# Fitting an antibody to a trypanosome dehydratase

A protein surface that mixes exposed nonpolar groups with positive charges poses a chemical problem: a binder must cover the greasy parts without stranding the polar ones away from water. This site on Trypanosoma 4a-hydroxytetrahydrobiopterin dehydratase was such a surface, with phenylalanine, proline and leucine lying among serines and arginines on helices and loops. The binder was an antibody Fv, comprising the variable domains of a heavy chain (HC) and a light chain (LC).

Target sequence: MFSSISPVVETMRRCVYYCMRPQPLSFPAISRALLKLPEWRVDGNNSGIIHREFTFKDFSDAIKFMNAVAVECEAAGHHPTWENKYNKVSVRLTTHDAGNRVTQKDIDLALKMNEAFERTLTNN

Starting design: VH: EVQLVESGGGLVQPGGSLRLSCSASGFTFDDYDMHWVRQVPGKGLVWISFTNPGGSETAYADSVRGRFIISRDNAKNTLYLEMNNLRGEDTAVYYCARVYHGFDDWGQGTLVTVSS VL: DIQLTQSPDSLAVSLGERATINCKSSQSLSNPSTGLILLNWYQQRPGQPPRLLIHWASKRASGVPDRFSGSGFGTDFTLTITSLQAEDVAIYYCQQSLEILSTFGQGTKLEIK

All structures and reported effects on binding came from computation, not experiment. Numbering runs sequentially along each chain, without an antibody numbering scheme. Binder residues carry HC or LC, and unprefixed residues belong to the target.

In the starting model, the HC loops met the target from Arg21 to Pro28, while the LC reached Ser31, Arg32, Leu34 and the loop holding Val42. Each step was compared with the parent sequence, the best design up to that point.

## 1. HC aspartate 33 to glutamate

Changing HC aspartate 33 to glutamate, in CDR-H1, gave a predicted gain. The aspartate had hydrogen-bonded to Ser26, and the glutamate kept that bond while also packing against the serine. Its extra methylene probably allowed a closer fit without sacrificing the carboxylate. HC Glu33 entered the parent sequence.

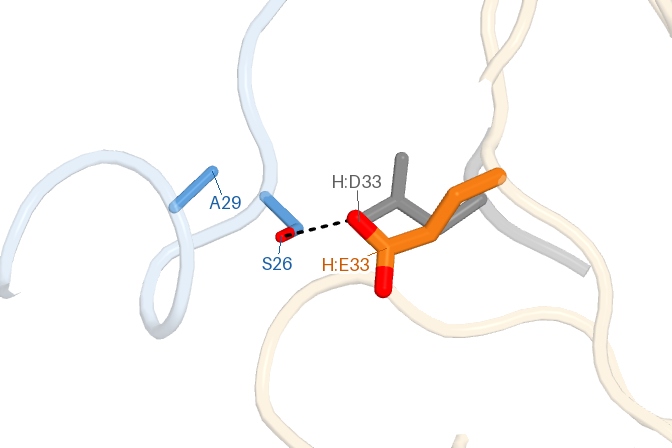
HC aspartate 33 to glutamate beside Ser26 and Ala29, with the old side chain gray, the new one orange and target residues blue. These views use one predicted model apiece and draw its polar contacts as dashes; a bond that most other predictions lack is treated as absent in the text.

## 2. HC aspartate 30 to serine

Mutating HC aspartate 30 to serine left predicted binding about the same. Both residues hydrogen-bonded to Gln23 through their backbone, which would explain why this CDR-H1 side chain mattered little. The aspartate stayed.

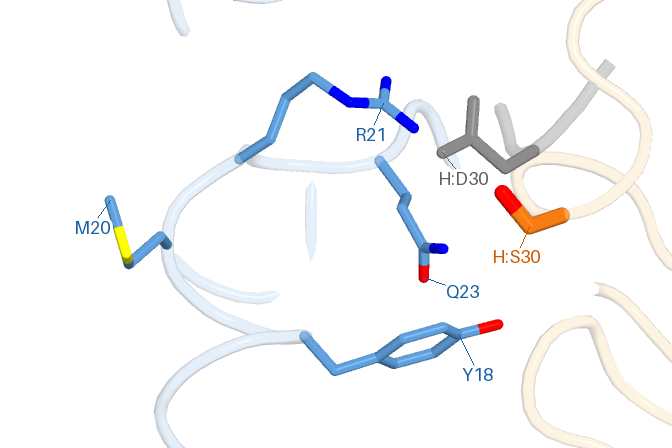
HC aspartate 30 to serine, with target Tyr18, Met20, Arg21 and Gln23.

## 3. HC histidine 101 to tyrosine

A predicted gain followed the mutation of HC histidine 101 to tyrosine in CDR-H3. Both rings packed against Phe27, and the larger tyrosine may have covered that nonpolar side chain more fully. Although HC Pro53 lost its packing on Gln23, the variant became the parent sequence.

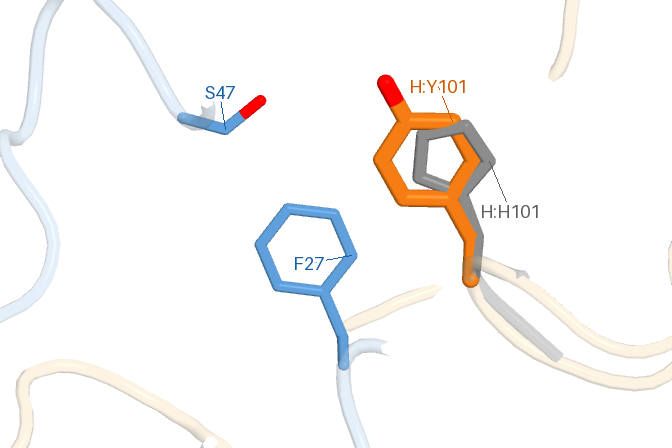
HC histidine 101 to tyrosine, with target Phe27 and Ser47.

## 4. LC serine 97 to aspartate

LC serine 97 to aspartate, in CDR-L3, was essentially neutral in the prediction. The aspartate rested on Pro28 as the serine had, and its charge found no partner among the target's arginines. The mutation was not kept.

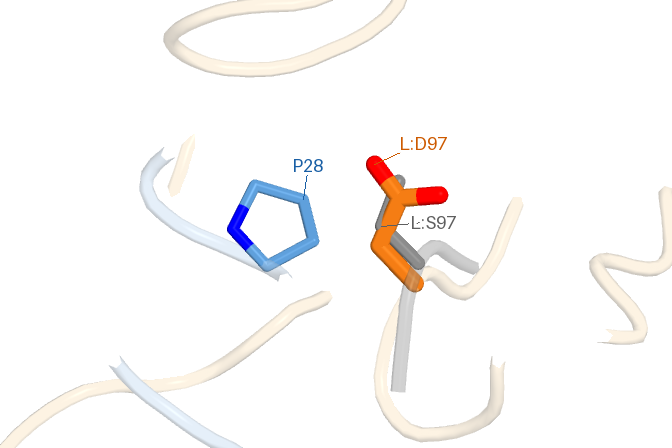
LC serine 97 to aspartate beside target Pro28.

## 5. HC tyrosine 100 to arginine and LC threonine 34 to glutamate

Together, HC tyrosine 100 to arginine and LC threonine 34 to glutamate produced a predicted loss. In CDR-H3, the tyrosine had packed against Leu25, Ser26, Phe27 and Arg101, whereas the arginine retained only the backbone hydrogen bond with Phe27. In CDR-L1, the glutamate still touched Leu34 but lacked the threonine's backbone bond with Val42.

Hydrogen bonds also broke from HC Asp30 to Gln23, HC Tyr32 to Arg101 and LC Pro32 to Arg41, while others formed from HC Gly54 to Gln23 and LC Ser97 to Arg32. Either mutation could have been responsible for the loss, and both were discarded.

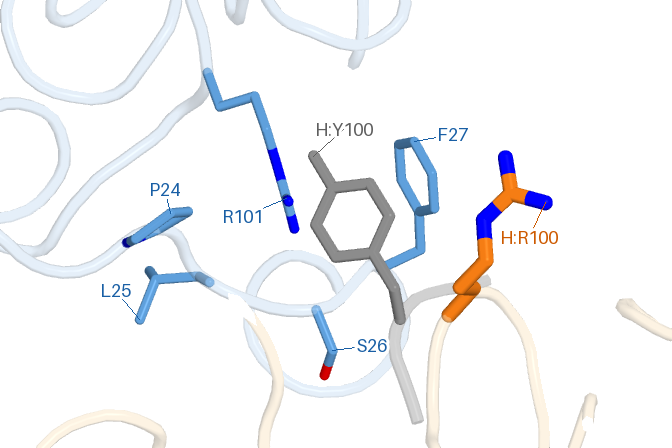
HC tyrosine 100 to arginine, with target Pro24, Leu25, Ser26, Phe27 and Arg101.

## 6. HC tyrosine 100 to phenylalanine

HC tyrosine 100 to phenylalanine resulted in a predicted loss. The new ring preserved the tyrosine's contacts and even reached Pro24, but HC Tyr32 lost its hydrogen bond to Arg101. A polar group on the ring may have helped near that arginine, though the ring's own contacts did not explain the result. The tyrosine remained.

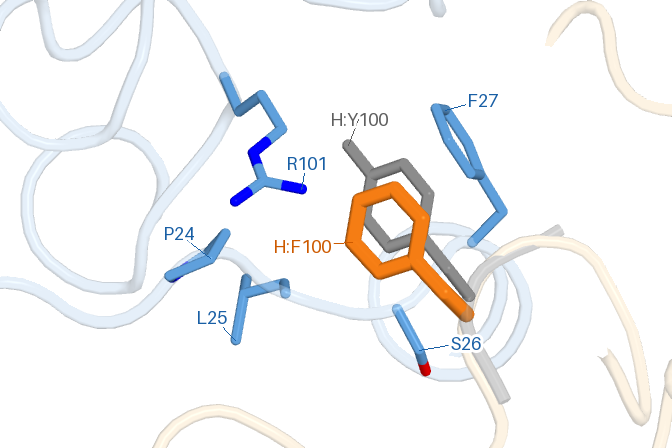
HC tyrosine 100 to phenylalanine against target Pro24 through Phe27 and Arg101.

## 7. LC threonine 34 to aspartate

The mutation of LC threonine 34 to aspartate brought a predicted loss. The aspartate kept the packing on Leu34 and hydrogen-bonded to Ser31, but the backbone bond with Val42 disappeared, as it had with glutamate.

LC Asn31 gained contacts with Ser31 and Leu35, and HC Pro53 with Gln23. However, HC Tyr100 slipped off Leu25 and Ser26, and HC Asp30 lost its bond to Gln23. A charge here seemed to disturb the wider fit, and the parent sequence stood.

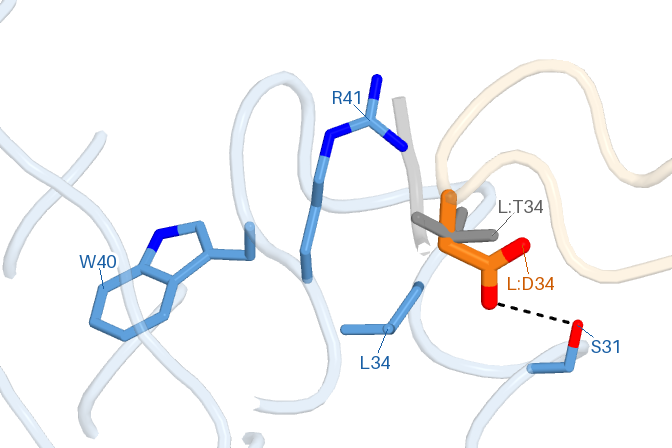
LC threonine 34 to aspartate, with target Ser31, Leu34, Trp40 and Arg41.

## 8. LC serine 97 to tryptophan

Replacing LC serine 97 with tryptophan led to a predicted loss. Like serine and aspartate, the indole packed only against Pro28, so the contacts offered no clear cause. It may have been too bulky for a place where smaller residues fitted. The serine was retained.

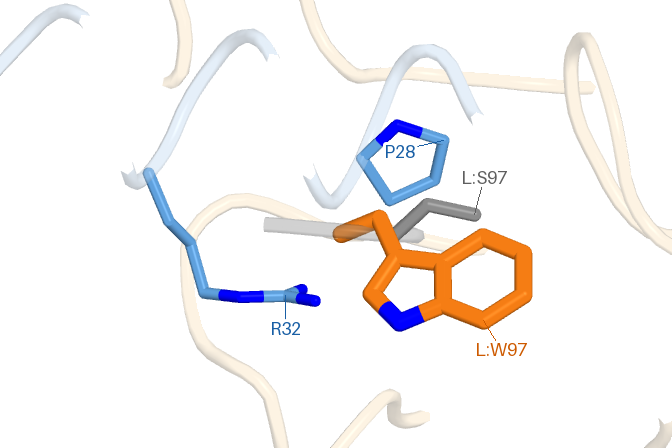
LC serine 97 to tryptophan, with target Pro28 and Arg32.

## 9. HC tyrosine 100 to proline

With HC tyrosine 100 mutated to proline, the predicted loss was large. The backbone bond with Phe27 survived, but all the tyrosine's packing vanished, along with the bond from HC Tyr32 to Arg101. Proline's compact ring presumably left this surface uncovered and may also have constrained the loop. It was rejected.

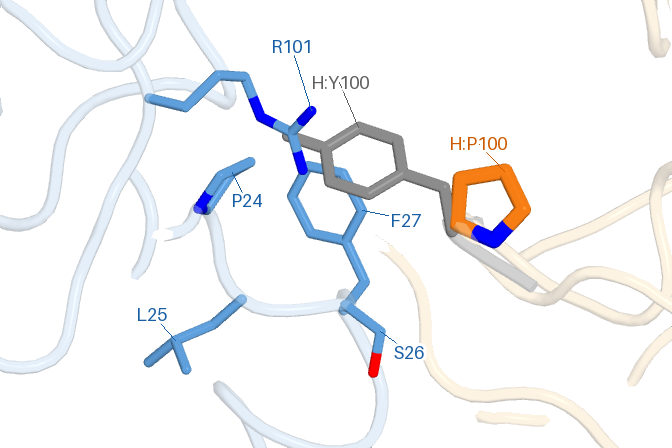
HC tyrosine 100 to proline beside target Pro24 through Phe27 and Arg101.

## 10. LC proline 32 to alanine

LC proline 32 to alanine made little predicted difference. The proline's backbone had hydrogen-bonded to Arg41, whereas the alanine only grazed that residue. This CDR-L1 bond apparently contributed little, perhaps because water could replace it. The parent sequence kept its proline.

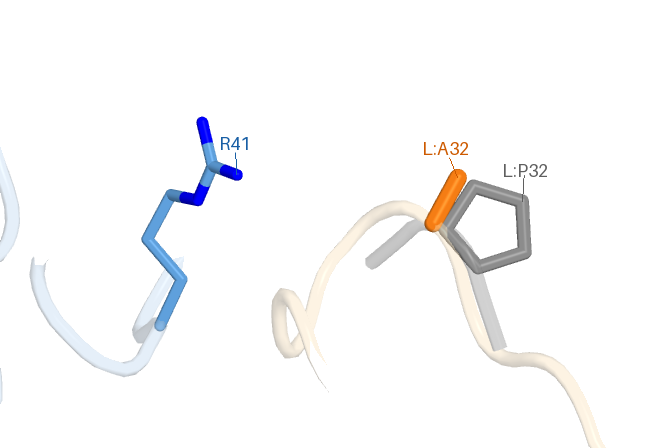
LC proline 32 to alanine beside target Arg41.

## 11. HC proline 53 to histidine

Predicted binding held level when HC proline 53, in CDR-H2, became histidine. The imidazole packed against Gln23, which the proline had only brushed in the parent sequence. Covering a flexible polar side chain seemed to offer little, and the mutation was dropped.

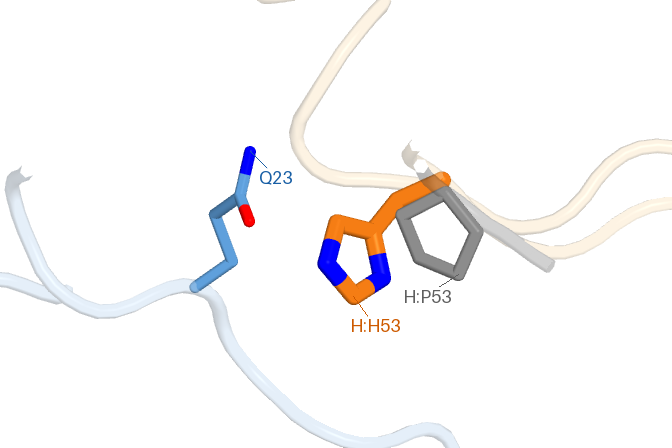
HC proline 53 to histidine beside target Gln23.

## 12. HC tyrosine 101 to arginine

Mutating HC tyrosine 101 to arginine gave neither a clear predicted gain nor a loss. The arginine also packed against Phe27, and LC Leu36 joined it there. Arginine's long chain and flat guanidinium can lie against an aromatic ring, so reach may have been what it and tyrosine offered over histidine. The tyrosine stayed.

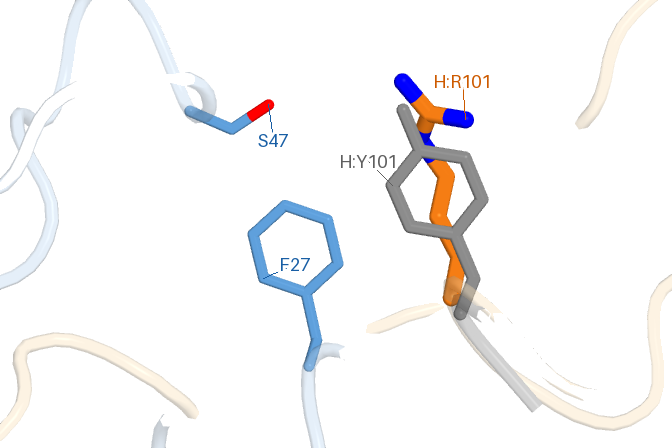
HC tyrosine 101 to arginine, with target Phe27 and Ser47.

## 13. HC tyrosine 100 to tryptophan and LC threonine 34 to serine

Combining HC tyrosine 100 to tryptophan with LC threonine 34 to serine yielded a predicted gain. The tryptophan kept the tyrosine's contacts and extended to Pro24. The serine preserved the Leu34 packing and the Val42 backbone bond, and also packed against Ser31. LC Leu36 left Ser31, while LC Asn31 hydrogen-bonded to both its backbone and its side chain.

The indole offered a broad face with a polar NH, and the smaller serine may have let CDR-L1 settle differently. Neither mutation was tested alone, so the credit could not be divided. Both entered the parent sequence.

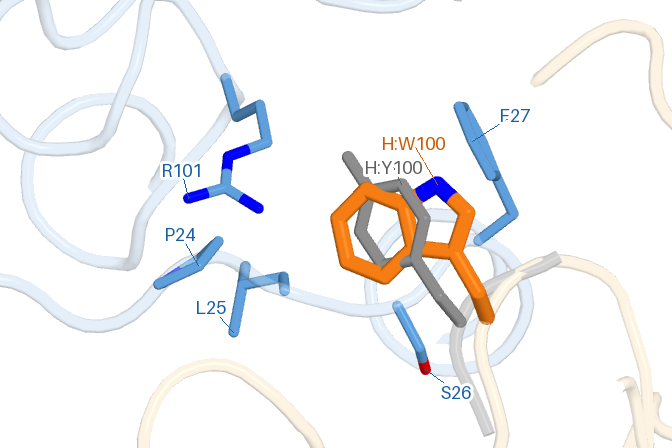
HC tyrosine 100 to tryptophan against target Pro24 through Phe27 and Arg101.

## 14. HC glutamate 33 to alanine

HC glutamate 33 to alanine caused a predicted loss. The hydrogen bond and packing with Ser26 were gone, and the antibody adopted a different pose, with the alanine touching Asn123 and bonding to it through its backbone. This suggested that the glutamate helped fix the original orientation, and it was retained.

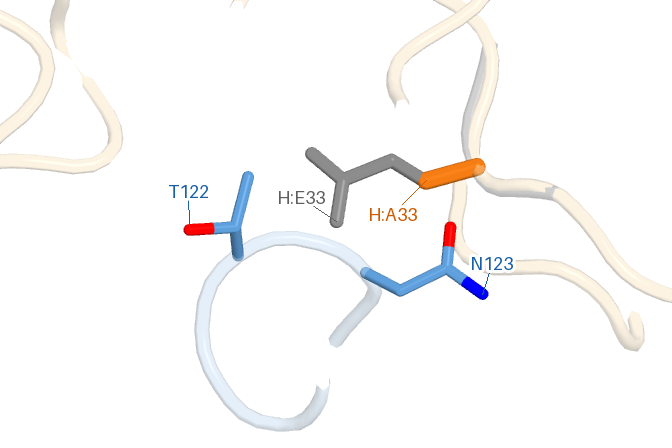
HC glutamate 33 to alanine near target Thr122 and Asn123, with the earlier binder laid onto the variant's pose.

## 15. HC glycine 54 to tyrosine

Changing HC glycine 54 to tyrosine had no appreciable predicted effect. The glycine had scarcely reached Gln23, while the tyrosine hydrogen-bonded to it and packed against both it and Met20. As at HC position 53, added contact from CDR-H2 brought no evident benefit, so the glycine stayed.

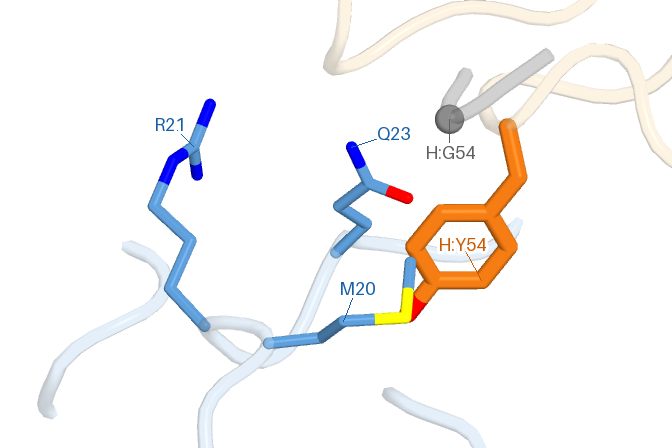
HC glycine 54 to tyrosine, with target Met20, Arg21 and Gln23.

## 16. HC glutamate 33 to asparagine

A large predicted loss accompanied HC glutamate 33 to asparagine. The glutamate had bonded to Ser26, but the variant could not be placed reliably, so its contacts were unknown. Because the similarly sized aspartate had made that bond, the missing negative charge was a plausible cause. The parent sequence was unchanged.

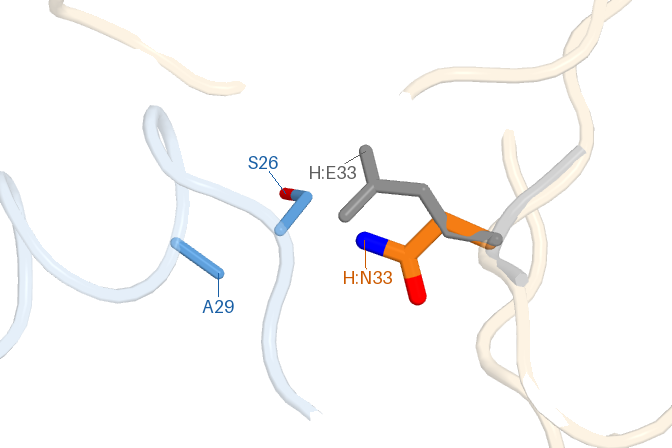
HC glutamate 33 to asparagine near target Ser26 and Ala29, with the variant laid onto the earlier design's pose.

## 17. HC glutamate 33 to lysine and LC serine 34 to lysine

Pairing HC glutamate 33 to lysine with LC serine 34 to lysine gave a large predicted loss. The original residues had engaged Ser26 and the Ser31, Leu34 and Val42 patch, respectively, but the variant yielded no trustworthy binding arrangement. Added positive charge may have suited this arginine-bearing surface poorly, though the two effects could not be separated. Neither lysine was kept.

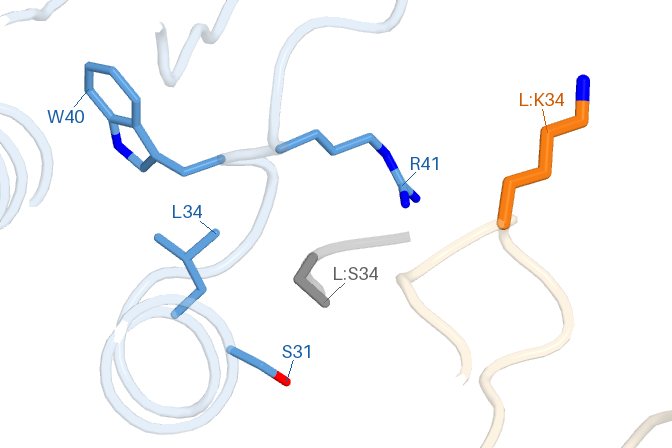
LC serine 34 to lysine near target Ser31, Leu34, Trp40 and Arg41, with the variant laid onto the earlier design's pose.

## The resulting design

The best design came from step 13 and carried HC Glu33, HC Trp100, HC Tyr101 and LC Ser34. It showed a large predicted gain over the start, with a confidently modelled interface.

Final sequence: VH: EVQLVESGGGLVQPGGSLRLSCSASGFTFDDYEMHWVRQVPGKGLVWISFTNPGGSETAYADSVRGRFIISRDNAKNTLYLEMNNLRGEDTAVYYCARVWYGFDDWGQGTLVTVSS VL: DIQLTQSPDSLAVSLGERATINCKSSQSLSNPSSGLILLNWYQQRPGQPPRLLIHWASKRASGVPDRFSGSGFGTDFTLTITSLQAEDVAIYYCQQSLEILSTFGQGTKLEIK

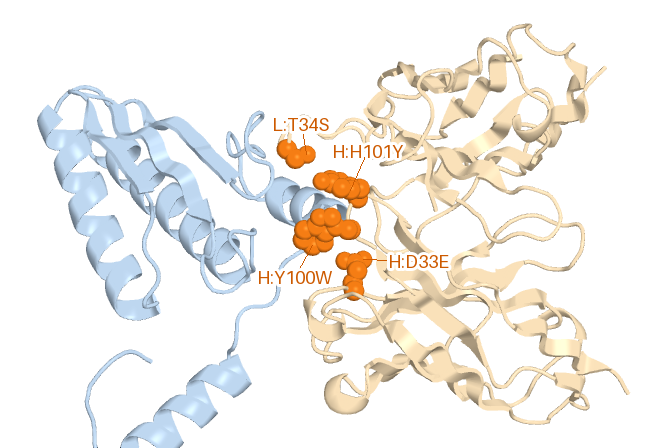
The final complex, with the target pale blue, the binder pale orange and side chains that differ from the start as orange spheres.

## What this target wanted from a binder

The predictions favored an interface centered on Pro24 through Pro28. HC position 33 needed a carboxylate facing Ser26, preferably glutamate. HC position 100 favored a large aromatic bearing a polar group, either tyrosine or, alongside LC Ser34, tryptophan. At HC position 101, tyrosine or arginine served better than histidine against Phe27.

At LC position 34, the favored designs had a small, neutral hydroxyl residue and kept the backbone bond with Val42. Salt bridges from HC Asp31 to Arg21 and Arg101 also featured in the final model, though that position was never varied.

The predictions argued against removing the acid at HC position 33, losing the aromatic at HC position 100, putting charge at LC position 34 or placing a bulky ring at LC position 97. Extra contacts around Gln23 brought no predicted gain, so the computed preference was for a good fit over Ser26 and Phe27 ahead of a wider footprint.